Sequence variants of a minibinder against a CBS domain-containing protein

The binder covers a patch of helix and loop on a CBS domain-containing protein from Actinomycetes. This surface is largely polar, with threonines, serines, glutamates and arginines around a tyrosine.

Target sequence: MDTRIADTWGTDGRTASPGLAWRQLSEVMSAPVRCVETSATLGEALGVMVRDRLRHLVVTDEGGRCVGVLADRSVVAAWATEPTSLTYRRVSSVLDRTPAVVAAEAAVVDAARLMRTECVDAVAVVDARGVAVGIVTGSDLVALLAR

Starting binder, 94 residues: GKYKIVPLSFEEKENEEYKIYINELLLKDKGFEGILKKEMYRDKKNKSKPDKAKVYIGGKLVEEFDDALEFMNMLDNGKLSPEIRNELFKNPKQ

Computed backbone of the complex, before any changes:
Amino acid sequence: MDTRIADTWGTDGRTASPGLAWRQLSEVMSAPVRCVETSATLGEALGVMVRDRLRHLVVTDEGGRCVGVLADRSVVAAWATEPTSLTYRRVSSVLDRTPAVVAAEAAVVDAARLMRTECVDAVAVVDARGVAVGIVTGSDLVALLAR
Amino acid sequence: GKYKIVPLSFEEKENEEYKIYINELLLKDKGFEGILKKEMYRDKKNKSKPDKAKVYIGGKLVEEFDDALEFMNMLDNGKLSPEIRNELFKNPKQ
Repeated sequence: MDTRIADTWGTDGRTASPGLAWRQLSEVMSAPVRCVETSATLGEALGVMVRDRLRHLVVTDEGGRCVGVLADRSVVAAWATEPTSLTYRRVSSVLDRTPAVVAAEAAVVDAARLMRTECVDAVAVVDARGVAVGIVTGSDLVALLAR
Repeated sequence: GKYKIVPLSFEEKENEEYKIYINELLLKDKGFEGILKKEMYRDKKNKSKPDKAKVYIGGKLVEEFDDALEFMNMLDNGKLSPEIRNELFKNPKQ
């Protein structure tokens, strides 16, 4: 009889082995990602979000390197403070100092930890060059758990 | 933490080198309030170049920033520099 059935619970080197926590981010992330440059206005970014029905955009510098994730609520917050923000403020002005990025080889639990420590609901998944290859949201993780 | 901000006016201008965004803002903090005018200068030819900012209070240039992000962070986090804060809030309002 075949005995290669994998345990769902880790025995050595791990404390638990639920299927989701150990999966690589490359397996669960949304790809390809929609990007916006740091120099774009908030209005331009919002336009992309509305047009493509996205709540988050990957933010890139001139070289295409991921420098963060822009959430629609950050755009809304800037607008609510000063409505002209959409016209003139750049995406760079509302990004967190610590980029919400994680390596593609990392596990789902690493993304969840980063979301918790940085108080964000999405992380960009990057390759070794720092280029975004996907995005994972908190709602994506909830949907996976609900399966 | 944050200032209460009431936008009073907004203008766009431009010259050969810059697009210029001019905002007049009423800021309120713990019983103090004041009006500041910021001018943001965006290079028309090189979008990689940081926006510059100039901050005016009562028509007086109080501070300049080679990178407007520094000023925007101060404003967003409710932590204006002493130069700006002292001039802006020198007279309490009721």

The binder's three interface strands lie over target Thr81, Glu82, Thr84 and Tyr88. A binder loop reaches target Glu37, Glu62 and Arg90, and the binder's first helix faces target Arg89, Ser92 and Ser93.

All structures here, and all gains, losses and ties, are computed rather than measured. Each candidate mutates the binder and is compared with the parent sequence, the best design up to that point.

1. With Leu69→Asp, the binder's predicted hold on the target tightens greatly. In the first helix, the leucine rests against target Ser92 and Ser93. Aspartate keeps both contacts and adds a hydrogen bond to Ser92, so a carboxylate probably suits these hydroxyl groups better than a hydrocarbon does. The mutation is carried forward.

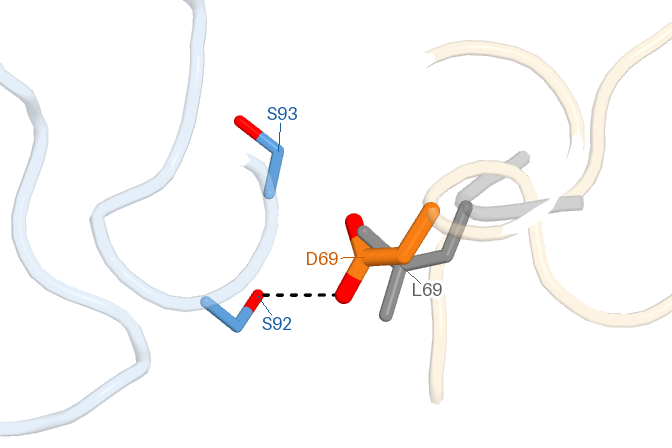
Leu69→Asp beside target Ser92 and Ser93, with the old side chain gray, the new one orange and target residues blue. The close-ups each come from a single predicted structure, whose polar contacts are dashed; a bond that most other predictions lack is treated as absent in the text.

2. The binder with Phe10→Val + Asp76→Leu is predicted to bind far less avidly than the parent sequence. In the parent, Phe10 on the first strand lies against target Thr84 and Tyr88, while Asp76 in the helix forms a salt bridge with target Arg89. The candidate cannot be placed reliably on the target. Valine's shorter reach and leucine's lack of charge could each contribute, and neither mutation is kept.

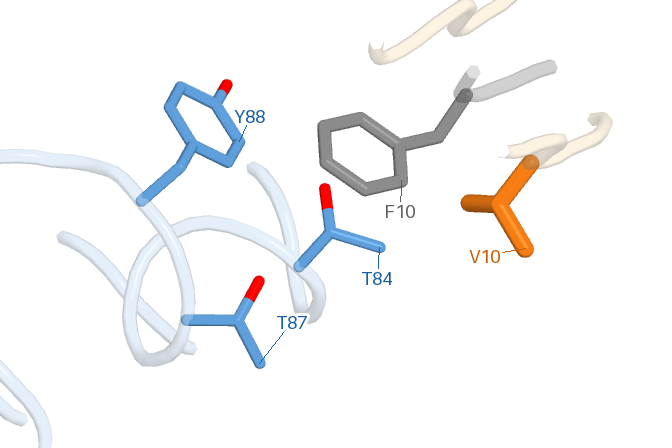
Phe10→Val with target Thr84, Thr87 and Tyr88.

3. Ile5→Trp is expected to weaken the complex. Isoleucine on the first strand touches target Thr81, and tryptophan reaches Glu82 as well. The contacts do not explain the loss, though the bulky ring may fit this polar spot awkwardly. Ile5 stays.

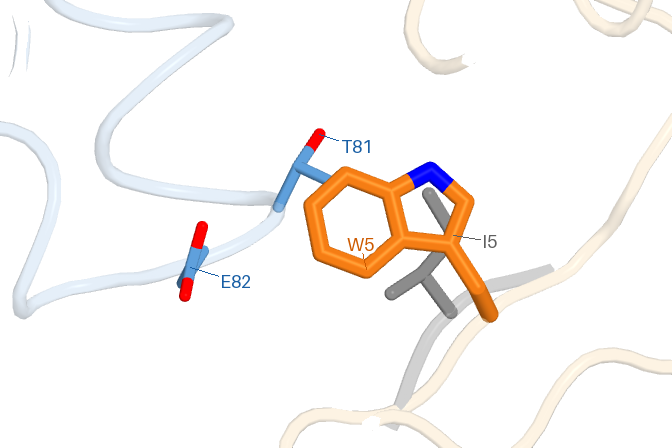
Ile5→Trp with target Thr81 and Glu82.

4. With Lys47→Arg + Met74→Gln in place, the modelled binder binds the target better. In the loop, arginine gives up lysine's salt bridge with target Glu37 for a hydrogen bond and packing with target Ser39, while the backbone hydrogen bond to target Arg90 persists. Elsewhere, binder Asn23 picks up contact with target Tyr88. Position 74 in the helix has no lasting target contact before or after, but an indirect effect is possible, so the credit belongs to the pair. Both mutations are carried forward.

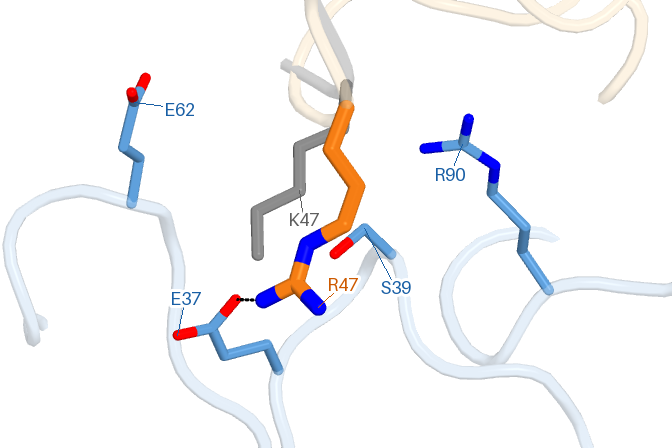
Lys47→Arg with target Glu37, Ser39, Glu62 and Arg90.

5. After Leu25→Gln, the binder is predicted to hold on far more loosely than the parent sequence does. Leucine on the second strand sits against target Glu82, and the glutamine variant has no dependable bound arrangement. A glutamate has a hydrocarbon stem as well as a charged tip, which may be why a nonpolar neighbor suits it here. Leu25 stays.

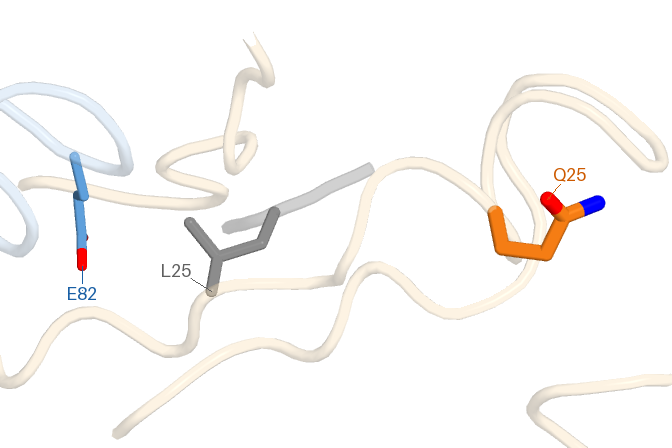
Leu25→Gln laid onto the parent's pose, with target Glu82.

6. With Phe10→Met, the computed hold on the target loosens. Methionine keeps the contact with target Thr84 but loses the one with Tyr88, and binder Asn23 loses its hydrogen bond to target Glu82. The rigid ring may organize this part of the interface better than a flexible chain can. Phe10 is retained.

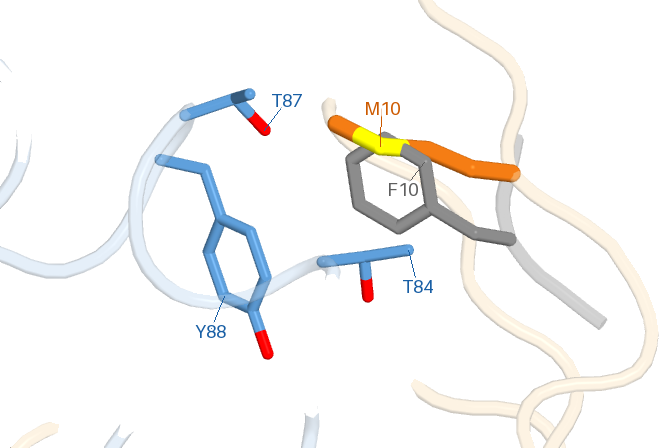
Phe10→Met with target Thr84, Thr87 and Tyr88.

7. The binder with Pro7→Tyr is expected to bind much less avidly than the parent sequence. Proline on the first strand only grazes target Thr81, Glu82 and Pro83, yet no convincing complex emerges with tyrosine. The large ring may crowd the site, or the strand may depend on proline's restricted backbone. The mutation is dropped.

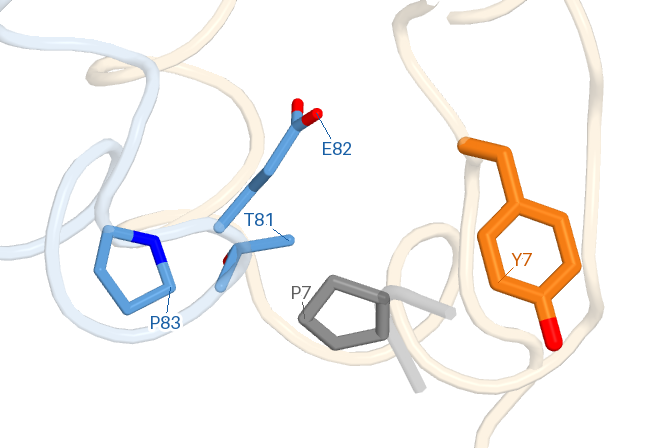
Pro7→Tyr laid onto the parent's pose, with target Thr81, Glu82 and Pro83.

8. Pro7→Asp is predicted to weaken the complex severely. Proline's light contacts again give way to an uncertain placement. Aspartate could be repelled by target Glu82, but since neutral tyrosine also fares badly, losing proline's shape is the simpler inference. Pro7 stays.

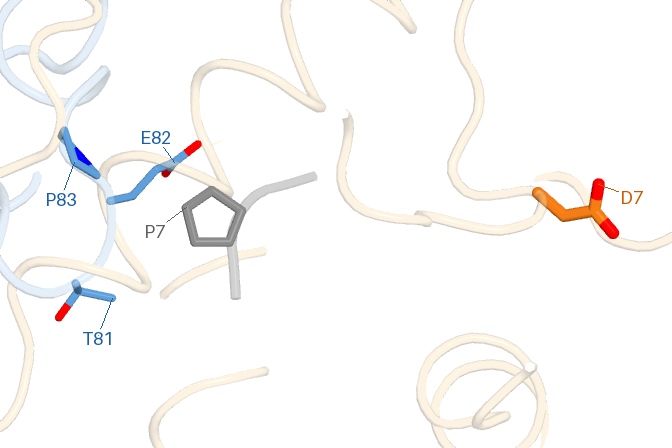
Pro7→Asp laid onto the parent's pose, with target Thr81, Glu82 and Pro83.

9. With Ser48→Asn in place, predicted binding is about the same. Both loop residues form a hydrogen bond with target Glu62, and asparagine also packs against it. Either small polar side chain seems able to do this job, with no evident benefit from the added packing. The parent sequence keeps serine.

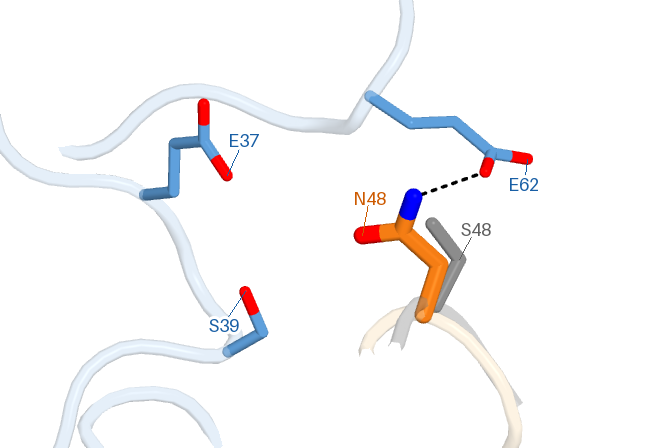
Ser48→Asn with target Glu37, Ser39 and Glu62.

10. After Glu12→Asp, the modelled binder holds on much more loosely than the parent sequence does. Glutamate on the first strand merely brushes target Thr87, and the aspartate variant cannot be positioned with confidence. So faint a contact does not explain the drop. The charge is unchanged, but aspartate is shorter and generally less suited to strands, which may matter. Glu12 stays.

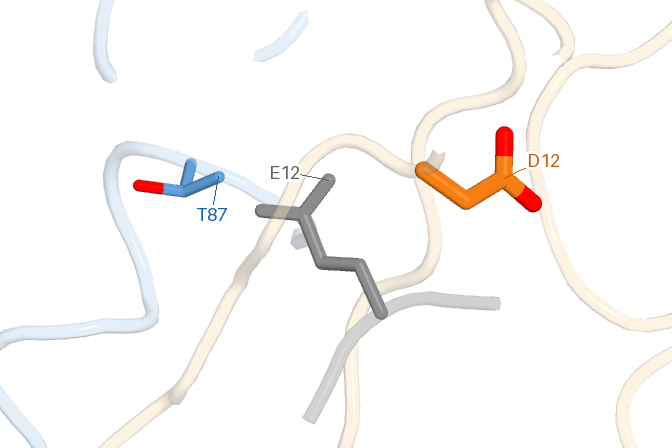
Glu12→Asp laid onto the parent's pose, with target Thr87.

11. With Phe10→Met + Arg42→Phe, the predicted hold loosens sharply. In the parent, Phe10 meets target Thr84 and Tyr88. Arg42, on the third strand, donates a hydrogen bond to the backbone of target Tyr88 and lies against target Arg90 despite their like charges. The candidate yields no reliable complex. Methionine alone costs less in candidate 6, which suggests that Arg42→Phe adds to the damage, perhaps because a phenyl ring cannot supply that hydrogen bond. Both mutations are dropped.

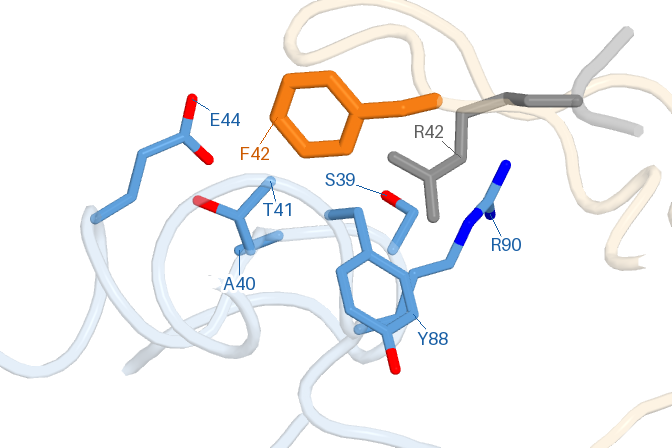
Arg42→Phe laid onto the parent's pose, with target Ser39, Ala40, Thr41, Glu44, Tyr88 and Arg90.

12. The binder with Tyr21→Ser + Met72→Asp is computed to bind far less avidly than the parent sequence. Tyr21 on the second strand leans on target Tyr88, and Met72 in the helix lies along target Arg89 and Ser93. With both replaced, the binder's placement is unresolved. The short polar side chains probably leave gaps in the packing, though their effects cannot be separated. Neither is kept.

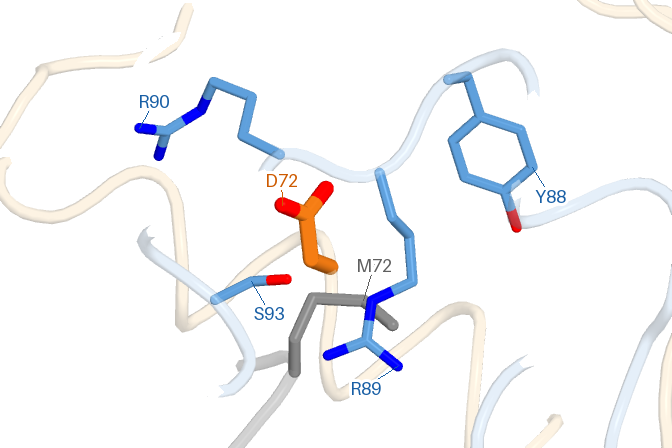
Met72→Asp with target Tyr88, Arg89, Arg90 and Ser93.

13. Tyr21→Lys + Leu25→Ile is expected to weaken the complex greatly. The parent residues contact target Tyr88 and Glu82 respectively, whereas the candidate has no trustworthy bound structure. Losing the aromatic ring is a plausible cause shared with candidate 12, but isoleucine's different branching could also contribute. The parent sequence stands.

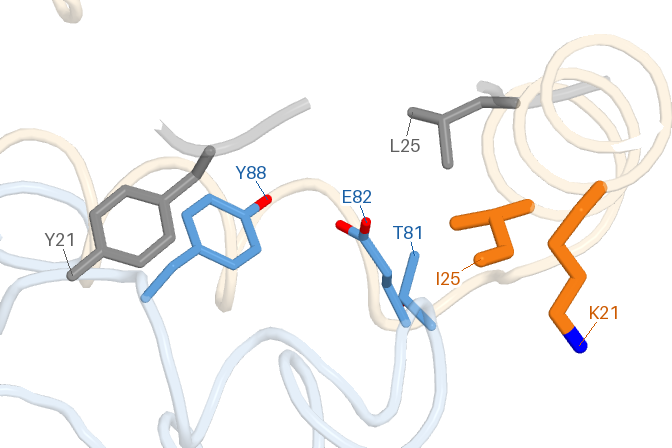
Tyr21→Lys + Leu25→Ile laid onto the parent's pose, with target Thr81, Glu82 and Tyr88.

14. With Met40→Ile in place, the binder is predicted to bind the target better. Both side chains meet target Tyr88 from the third strand. Meanwhile, binder Phe10 and Asn23 lose their packing with Tyr88, and binder Met72 loses contact with target Ser93, so the contacts do not account for the gain. Isoleucine is less flexible and favors strands, and it may offer the tyrosine a firmer surface. The mutation is carried forward.

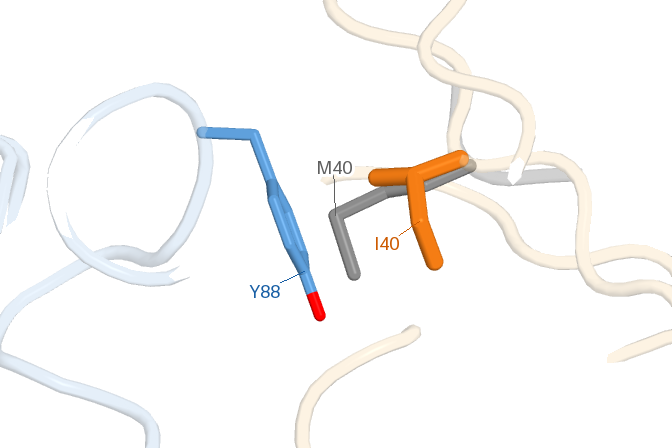
Met40→Ile with target Tyr88.

15. After Asp51→Ser, the binder is expected to hold on far more loosely than the parent sequence does. The loop aspartate nestles against target Arg90 in a salt bridge, and the serine variant finds no well-defined position on the target. The negative charge probably matters because binder Arg42 sits close to that same target arginine. Asp51 stays.

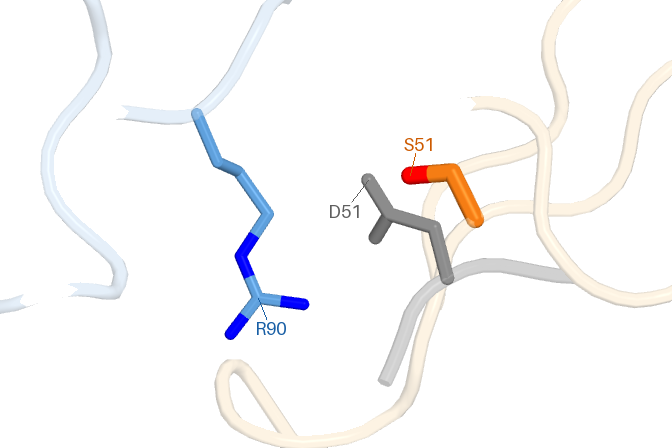
Asp51→Ser laid onto the parent's pose, with target Arg90.

The best design overall is candidate 14, which carries Met40→Ile + Lys47→Arg + Leu69→Asp + Met74→Gln and is predicted to bind far better than the starting binder.

Final sequence: GKYKIVPLSFEEKENEEYKIYINELLLKDKGFEGILKKEIYRDKKNRSKPDKAKVYIGGKLVEEFDDADEFMNQLDNGKLSPEIRNELFKNPKQ

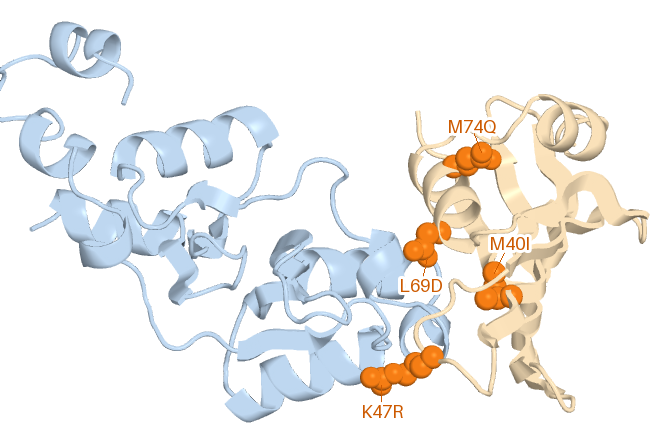
The whole final complex, with the target pale blue, the binder pale orange and the side chains that differ from the start as orange spheres.

The predictions favor a binder that surrounds target Tyr88, with an aromatic ring at binder position 21, isoleucine rather than methionine at 40, and hydrogen bonds from Lys38 and Arg42. Along the target stretch from Thr81 to Thr87, they favor nonpolar packing from binder Ile5, Pro7, Phe10 and Leu25, and glutamate over aspartate at position 12. Binder Asn23 and Lys38 supply polar partners for target Glu82.

Elsewhere, the predictions favor aspartates facing the target's arginines and serines: binder Asp51 at target Arg90, Asp76 at Arg89 and Asp69 at Ser92. Nearby in the final model, binder Met72 lies against target Arg89, and binder Asn73 forms a hydrogen bond with target Arg97. Arg47 and Gln74 are favored as a pair, and position 48 accepts serine or asparagine. The evidence for binder positions 21, 42, 72 and 76 is less direct, since each changes only alongside another. The changes to avoid, by these predictions, are tryptophan's bulk at 5, replacing proline at 7, removing the ring at 10, a polar side chain at 25 and loss of the negative charge at 51.